Student: The target is the DcrB-related protein from Serratia fonticola.

Target sequence: MYVINEGTLEMPENWQDETMNALIAQDNSGLNIVITRLTLPFATDREAFYQQTISQFRDNLKKYQENDYRVISLADEPAHLLDYRWQSPEGRIDQVAVMQIRGNQLITFTLSSSKGMSAGQKERMLAYILTFKPHAQDPITENQR

Starting minibinder: SSEEEEEVREALLATQLAKYLASSPTKEGVKKWLEWLREQDVEEIYVFDDNGFVFISVDLKDVDIDELAEAIIEAVEEARRRRR

Computed backbone of the complex, before any changes:
Amino acid sequence: MYVINEGTLEMPENWQDETMNALIAQDNSGLNIVITRLTLPFATDREAFYQQTISQFRDNLKKYQENDYRVISLADEPAHLLDYRWQSPEGRIDQVAVMQIRGNQLITFTLSSSKGMSAGQKERMLAYILTFKPHAQDPITENQR
Amino acid sequence: SSEEEEEVREALLATQLAKYLASSPTKEGVKKWLEWLREQDVEEIYVFDDNGFVFISVDLKDVDIDELAEAIIEAVEEARRRRR
């Protein structure tokens, strides 16, 4: 079963979900959380993939400045956290990316602001990301009634 | 491998536009983003609206950036009006 906001449908075999999720603050804080998925290449060393991914942030984001990098617990498994800022085409942007490989995908939760982020804002928003509870990885999805 | 590195790079860059769209985007800002992504040889971009998430594969070398930026900002603004 494939779940969307409006309901469910059967998922075709060998189809990959490429959905992005966007959670946008409705106040004037300028905060958002975007969830992305990247399918891992075949026969990938997981730790090498994390390090390769992190190096792409450092190598390809203009004027990248890393505030912190650490491994944290997300849903009782290791996740990699990058706290950084960079010069986007529309100005300075502050981001915190929490990355975790699950199954054959890298799941990334990215907190972003173009208005800066205080340590308190980061802590509060990270607490929401940390409520993530994954579903069981099973080809047959149980129906919800 | 260099194919794996390019795939990760493109995914990183392509998803950054979506993160901008989730903030307070403007048409002029979207144009700057599309021009920059074209310079980075990014061919896929991601857009969001209220009814679901849409990604598009776009050859930015052959698209009218101004028309594409207008379409993207109109979709974002429509989605936000529905959620208010």

Every structure and outcome here is a computed prediction, not a laboratory measurement.

What is the net effect of the binder substitution Gln16Leu?

Tutor: A net loss in predicted binding. In helix 1, Gln16 rests against target Trp86 and hydrogen-bonds to target Gln95. Leucine cannot be placed reliably, but its side chain could not make that bond, which may explain the loss.

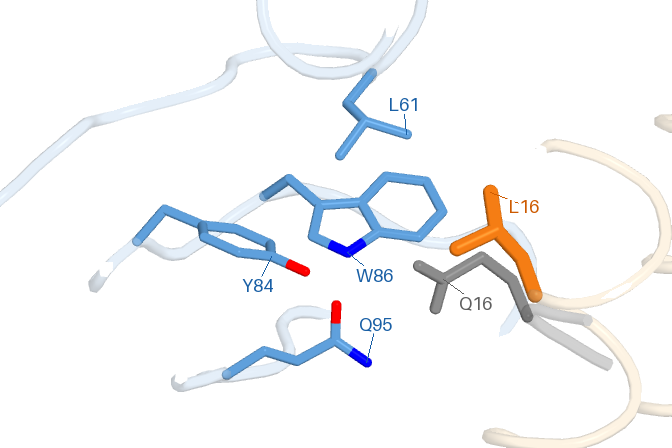
Gln16Leu near target Trp86 and Gln95, with the old side chain gray, the new one orange and target residues blue. Only one of the repeated predictions is pictured each time, with dashes for its possible hydrogen bonds; only those that persist from model to model count as bonds in the text.

Student: Does Ala22Ser reduce the binder's hold?

Tutor: No, the predicted hold is unaffected. Both residues meet target Ile24 and Asn32 from the end of helix 1. Serine adds a backbone hydrogen bond to that asparagine without evident benefit, so alanine stays.

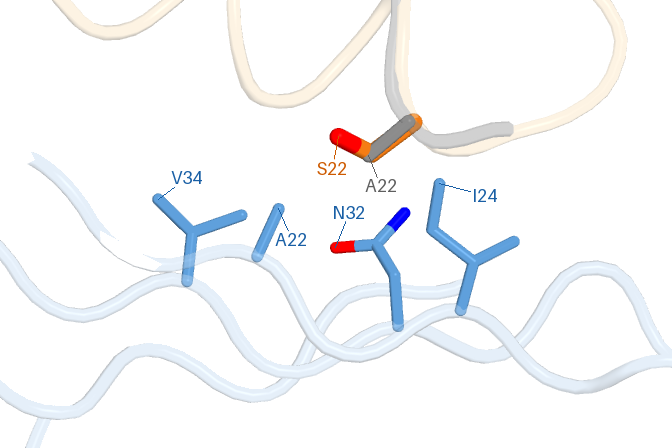
Ala22Ser beside target Ile24 and Asn32.

Student: How would Ala11Phe change engagement?

Tutor: It greatly strengthens predicted engagement. Alanine, in helix 1, reaches only target Leu38, while phenylalanine also covers Met20, Thr36 and Arg37. Burying more surface probably outweighs the lost hydrogen bond between binder Lys19 and target Thr110. This becomes the parent sequence for the next step.

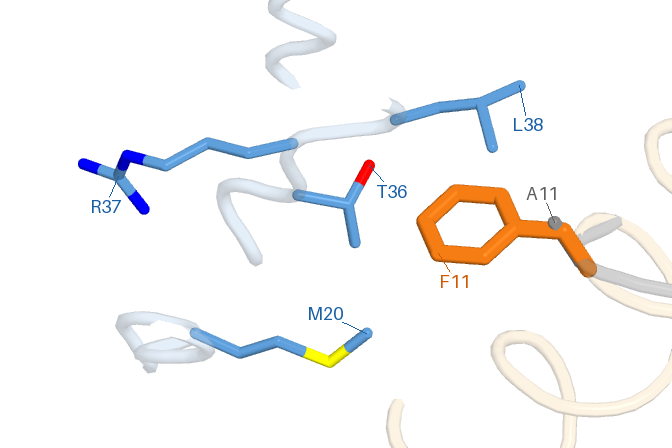
Ala11Phe with target Met20, Thr36, Arg37 and Leu38.

Student: Where does Ser24Ile stand relative to that parent sequence?

Tutor: Level in predicted binding, so it is dropped. This loop serine has no stable target contact, and isoleucine only grazes target Lys115.

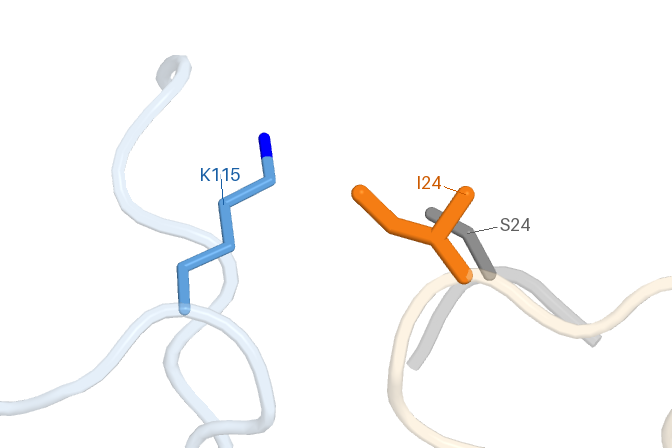
Ser24Ile near target Lys115.

Student: What is the net effect of Glu4Leu, Glu7Arg and Lys19Asn?

Tutor: A predicted gain, and all three helix 1 substitutions enter the parent sequence. Leu4 keeps target Pro41 and adds hydrophobic contact with Phe49, while Arg7 brushes target Leu38. Like lysine, Asn19 meets target Val34 and makes a backbone hydrogen bond to Asn32, but it adds bonds to target Asn32 and the Thr110 backbone. A short amide seems suited to these polar strand residues, though no substitution can be credited alone.

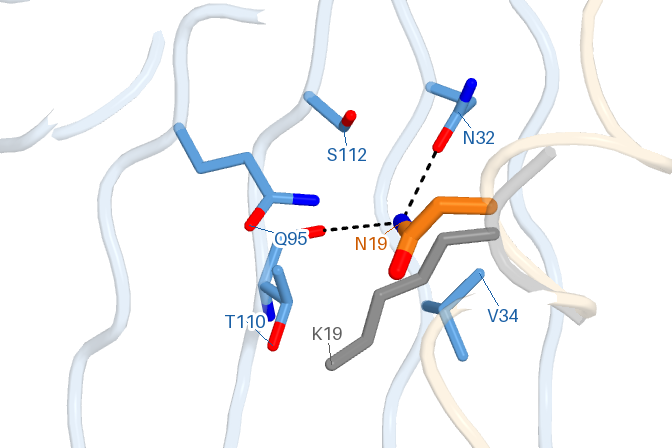
Lys19Asn among target Asn32, Val34, Thr110 and Ser112.

Student: Do Arg9Gln, Leu12Val and Ala18Pro reduce the hold?

Tutor: Yes, the predicted hold falls sharply, and they are discarded. Gln9 gains a hydrogen bond to target Asn60, and Val12 still meets target Gln56 and Phe57. However, binder Asn19 loses its bond to the target Thr110 backbone. Proline lacks a backbone amide hydrogen and may distort helix 1, but its effect is not isolated.

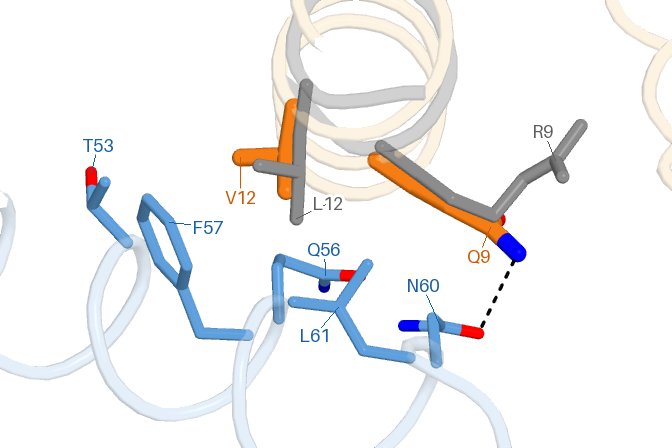
Leu12Val and Arg9Gln facing target Gln56, Phe57 and Asn60.

Student: How would Ser24Ile change engagement in the current parent sequence?

Tutor: It leaves modelled engagement unchanged. Isoleucine again just skims target Lys115, so serine stays.

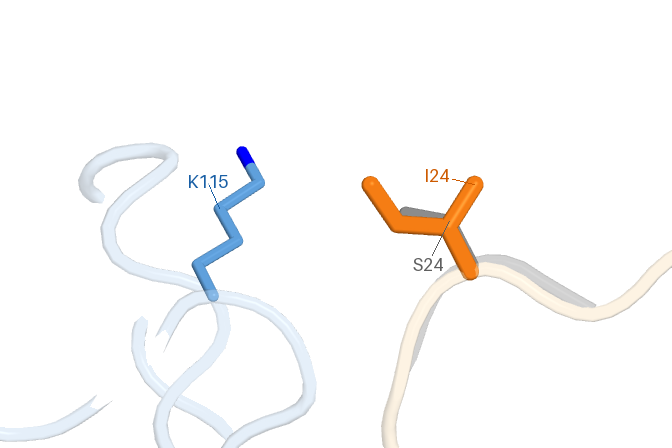
Ser24Ile with target Lys115.

Student: Where does the combination of Leu17Phe, Ser24Ile and Arg84Gln stand?

Tutor: Ahead in predicted binding, making it the parent sequence. Ile24 now lies against the target loop at Asn28 and Gly30. Binder Ser23 also gains target Gly30, and binder Phe11 and Tyr46 reach target Thr108 and Thr36, respectively. Position 17 in helix 1 and terminal position 84 make no lasting target contact before or after. Since Ser24Ile alone is neutral, its companions may help indirectly, perhaps by altering how the binder sits.

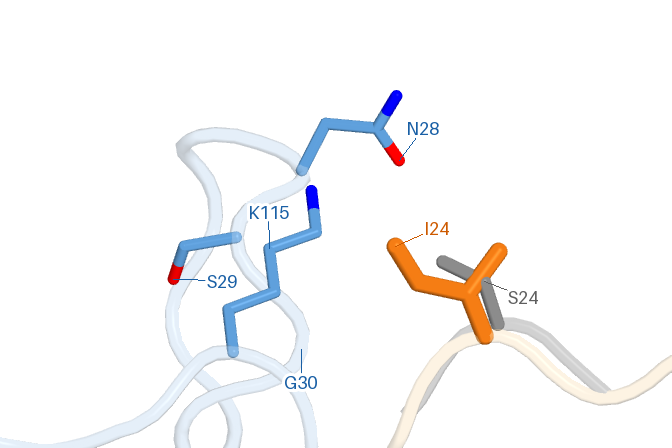
Ser24Ile beside target Asn28, Ser29 and Gly30.

Student: What is the net effect of Ser23Gly, Phe48Leu and Ile72Val?

Tutor: No net effect is predicted, and none is kept. Gly23 loosens contact with target Gly30, while binder Ile24 shifts from target Asn28 to Ser29. Leu48 in strand 1 hardly reaches the target's Ile24, and position 72 in helix 3 stays off the interface.

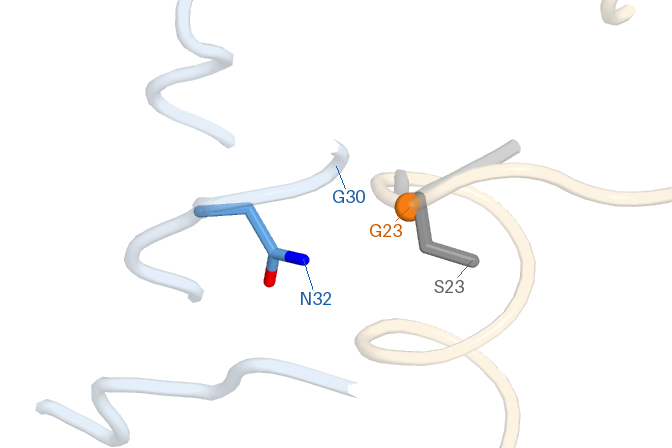
Ser23Gly near target Gly30 and Asn32.

Student: Do Thr15Ile, Gln16Val and Asn19Leu reduce the hold?

Tutor: Yes, the predicted hold is greatly reduced, so the parent sequence stands. The replacements still touch the target, but hydrogen bonds vanish: from Thr15 to target Thr36, from Gln16 to target Trp86 and Gln95, and from Asn19 to target Asn32 and Thr110. Hydrophobic side chains here probably cover polar groups without offering them partners.

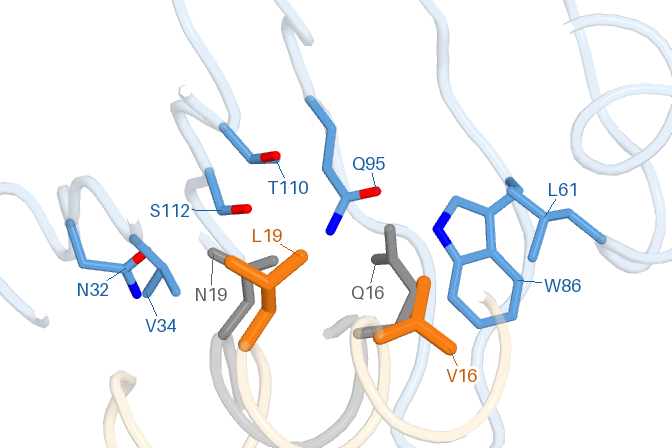
Asn19Leu and Gln16Val with target Asn32, Trp86, Gln95 and Thr110.

Student: How would Leu12Ile, Gln16Arg and Lys32His change engagement?

Tutor: Predicted engagement is unchanged, and they are not adopted. Ile12 keeps target Gln56 and Phe57 but loses Leu61. Arg16 trades glutamine's hydrogen bonds for others to target Tyr84 and Thr110. In helix 2, His32 replaces a salt bridge to target Glu90 with a hydrogen bond. The new polar contacts may compensate for the old.

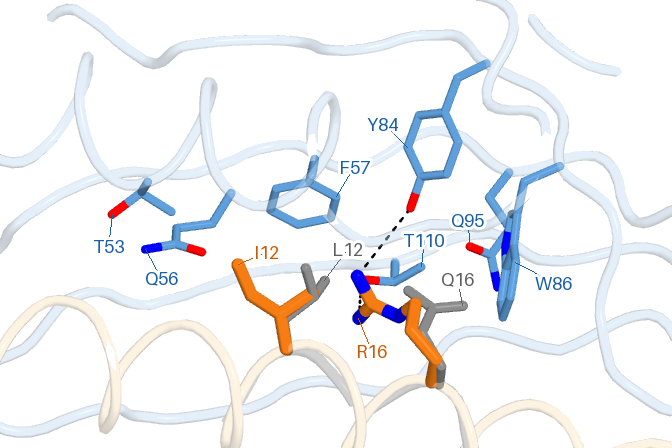
Gln16Arg and Leu12Ile with target Phe57, Tyr84, Trp86 and Thr110.

Student: Where does Phe48Leu alone stand?

Tutor: Level with the parent sequence in predicted binding. Neither side chain consistently meets the target, and phenylalanine stays.

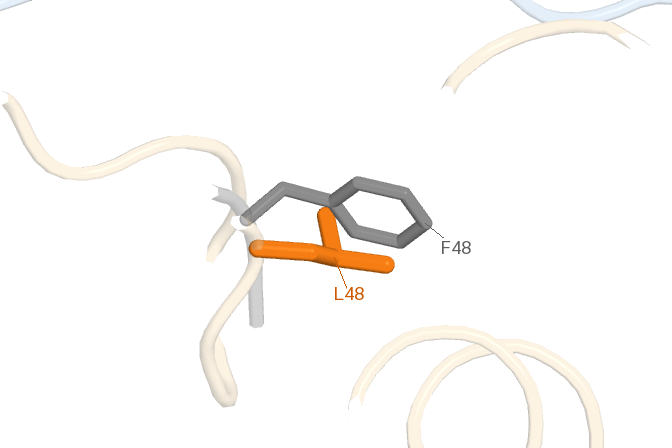
Phe48Leu, with no target residue close enough to draw.

Student: What is the net effect of Phe11Lys, Ile24Ser and Phe55Val?

Tutor: No net change is predicted, so none carries forward. Lys11 gives up target Thr36 and Thr108, but keeps Leu38, forms a salt bridge with Glu18 and hydrogen-bonds to the Arg37 backbone. Ser24 releases the target loop, and Val55 in strand 2 loses a faint contact with target Glu18. Lysine's polar interactions may offset the lost packing.

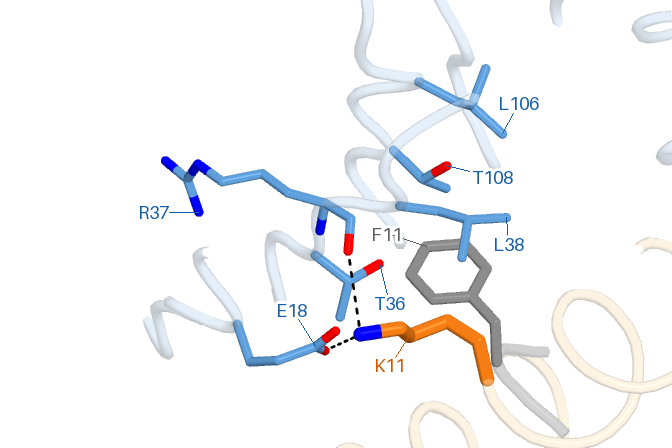
Phe11Lys among target Glu18, Arg37 and Leu38.

Student: Do Arg7Gln, Leu12Phe and Asn51Lys reduce the hold?

Tutor: Yes, the predicted hold is reduced, and they are dropped. Gln7 loses arginine's hydrogen bond to the target Thr39 backbone, and loop residue Lys51 loses light contact with target Asn5 and Glu6. Phe12 leaves target Gln56 and Leu61 for Thr53, Met99, Leu106 and Thr108, while binder Val8, Ser23 and Ile24 lose contacts. The ring may shift the binder, though the cause is not isolated.

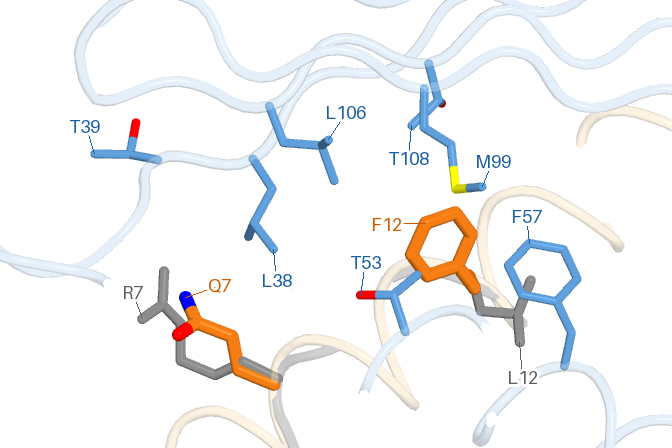
Leu12Phe and Arg7Gln with target Thr39, Thr53, Phe57 and Leu106.

Student: How would Val30Ile change engagement?

Tutor: It leaves computed engagement unchanged. This helix 2 position has no stable target contact either way, so valine remains.

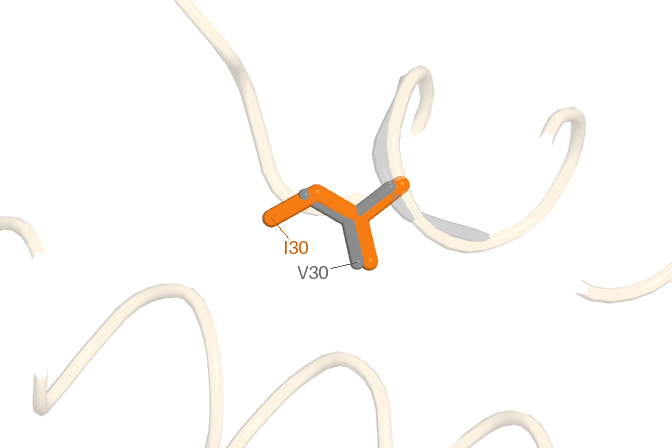
Val30Ile, with no target residue near enough to show.

Student: Where does the variant with Gln16Leu, Ala18Leu and Trp33Ile stand?

Tutor: Far behind in predicted binding, so it is discarded. Leu16 meets target Leu61 and Trp86 but forfeits glutamine's hydrogen bonds, and Leu18 adds target Met20. In helix 2, Trp33 spans target Trp86, Ser88, Pro89 and Glu90, of which isoleucine retains only Pro89. The first step suggests Gln16Leu contributes, and the others may deepen the loss.

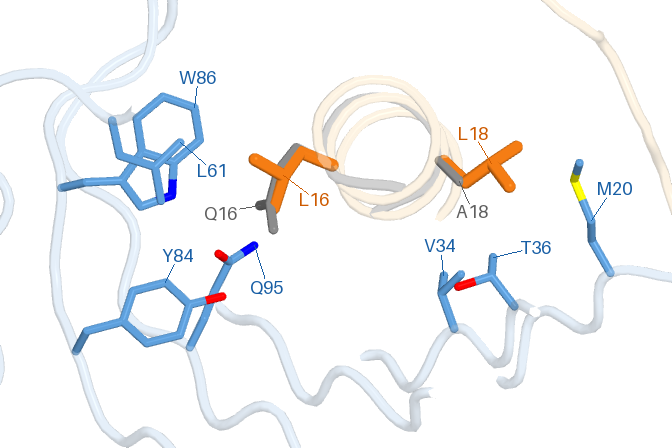
Gln16Leu and Ala18Leu with target Met20, Val34, Trp86 and Gln95.

Student: What is the net effect of Phe11Met, Trp33Thr and Phe55Lys?

Tutor: No net effect is predicted, and the parent sequence stays. Met11 retains only target Thr36, and Thr33 scarcely reaches target Pro89 and Glu90. Lys55 gains a salt bridge with target Glu18, while binder Arg7 and Val8 take over target Leu38. The contacts do not fully explain why so much lost packing is tolerated.

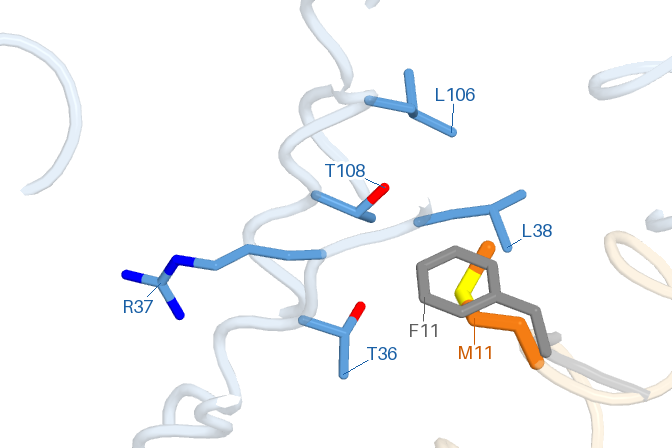
Phe11Met near target Thr36, Arg37 and Leu38.

Student: Does Glu6Arg reduce the hold?

Tutor: No, the predicted hold is unaffected. This helix 1 position has no regular target partner with either charge, and glutamate is kept.

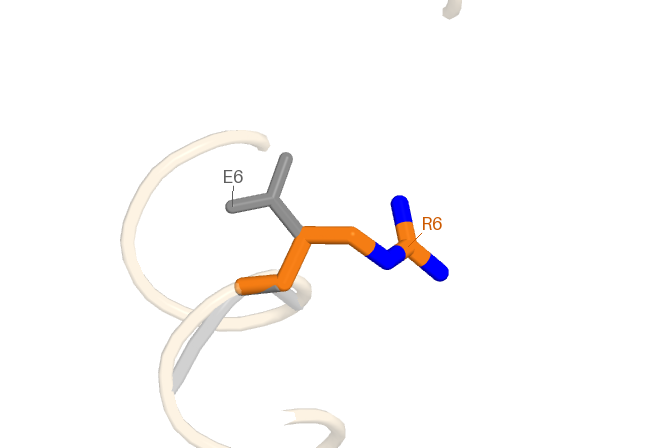
Glu6Arg, with no target residue within drawing range.

Student: How would Ser23Gly alone change engagement?

Tutor: Predicted engagement is unchanged, so serine stays. Contact with target Gly30 fades and binder Ile24 loses target Asn28, suggesting that these loop contacts contribute little.

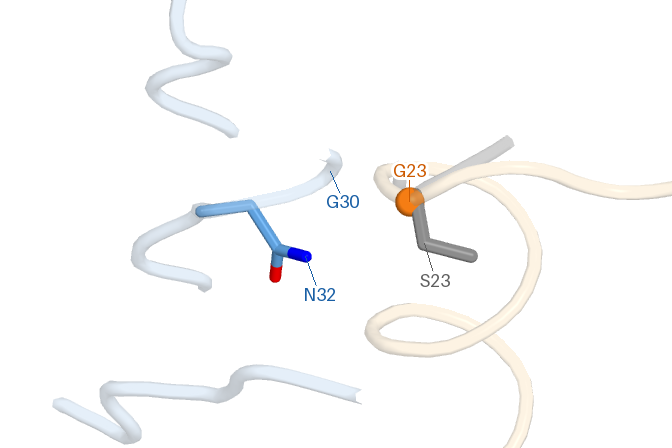
Ser23Gly beside target Gly30 and Asn32.

Student: Which design is best overall?

Tutor: The one carrying Glu4Leu, Glu7Arg, Ala11Phe, Leu17Phe, Lys19Asn, Ser24Ile and Arg84Gln. Its predicted binding is far better than the starting design's, and its interface is confidently modelled.

Final sequence: SSELEERVREFLLATQFANYLASIPTKEGVKKWLEWLREQDVEEIYVFDDNGFVFISVDLKDVDIDELAEAIIEAVEEARRRRQ

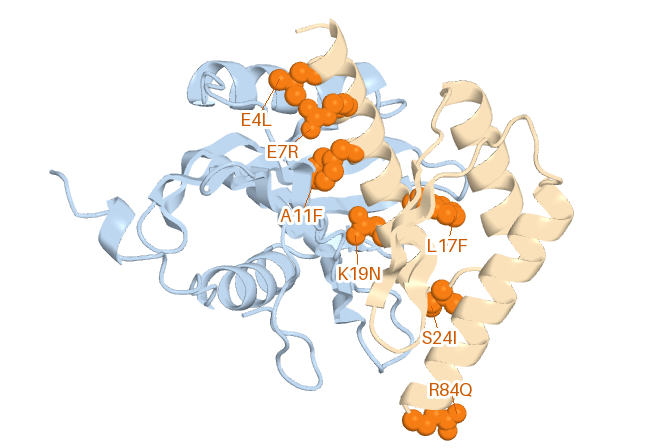
The final complex, with the target pale blue, the binder pale orange and substituted side chains as orange spheres.

Student: What does this target want from a binder?

Tutor: The predictions favor an interface carried by helix 1, with a hydrophobic stretch followed by a polar one. Binder Leu4, Val8 and Leu12 cover the target helix around Phe49 and Phe57. Position 11 benefits from a larger side chain reaching the target strand at Thr36 to Leu38. Phenylalanine gives the only gain traceable to one substitution, though lysine and methionine are tolerated in combinations.

Further along, the predictions favor hydrogen-bonding side chains: Thr15 for target Thr36, Gln16 for target Trp86 and Gln95, and Asn19 for target Asn32 and Thr110. From helix 2, binder Trp33 and Trp36 cover target Trp86 and Pro89, and binder Lys32 pairs with target Glu90, although positions 32 and 33 can change in some combinations.

Avoid making the polar stretch hydrophobic, especially at position 16. Proline or leucine at 18 and phenylalanine at 12 also deserve caution, though each appears only alongside other substitutions in designs predicted to bind less well.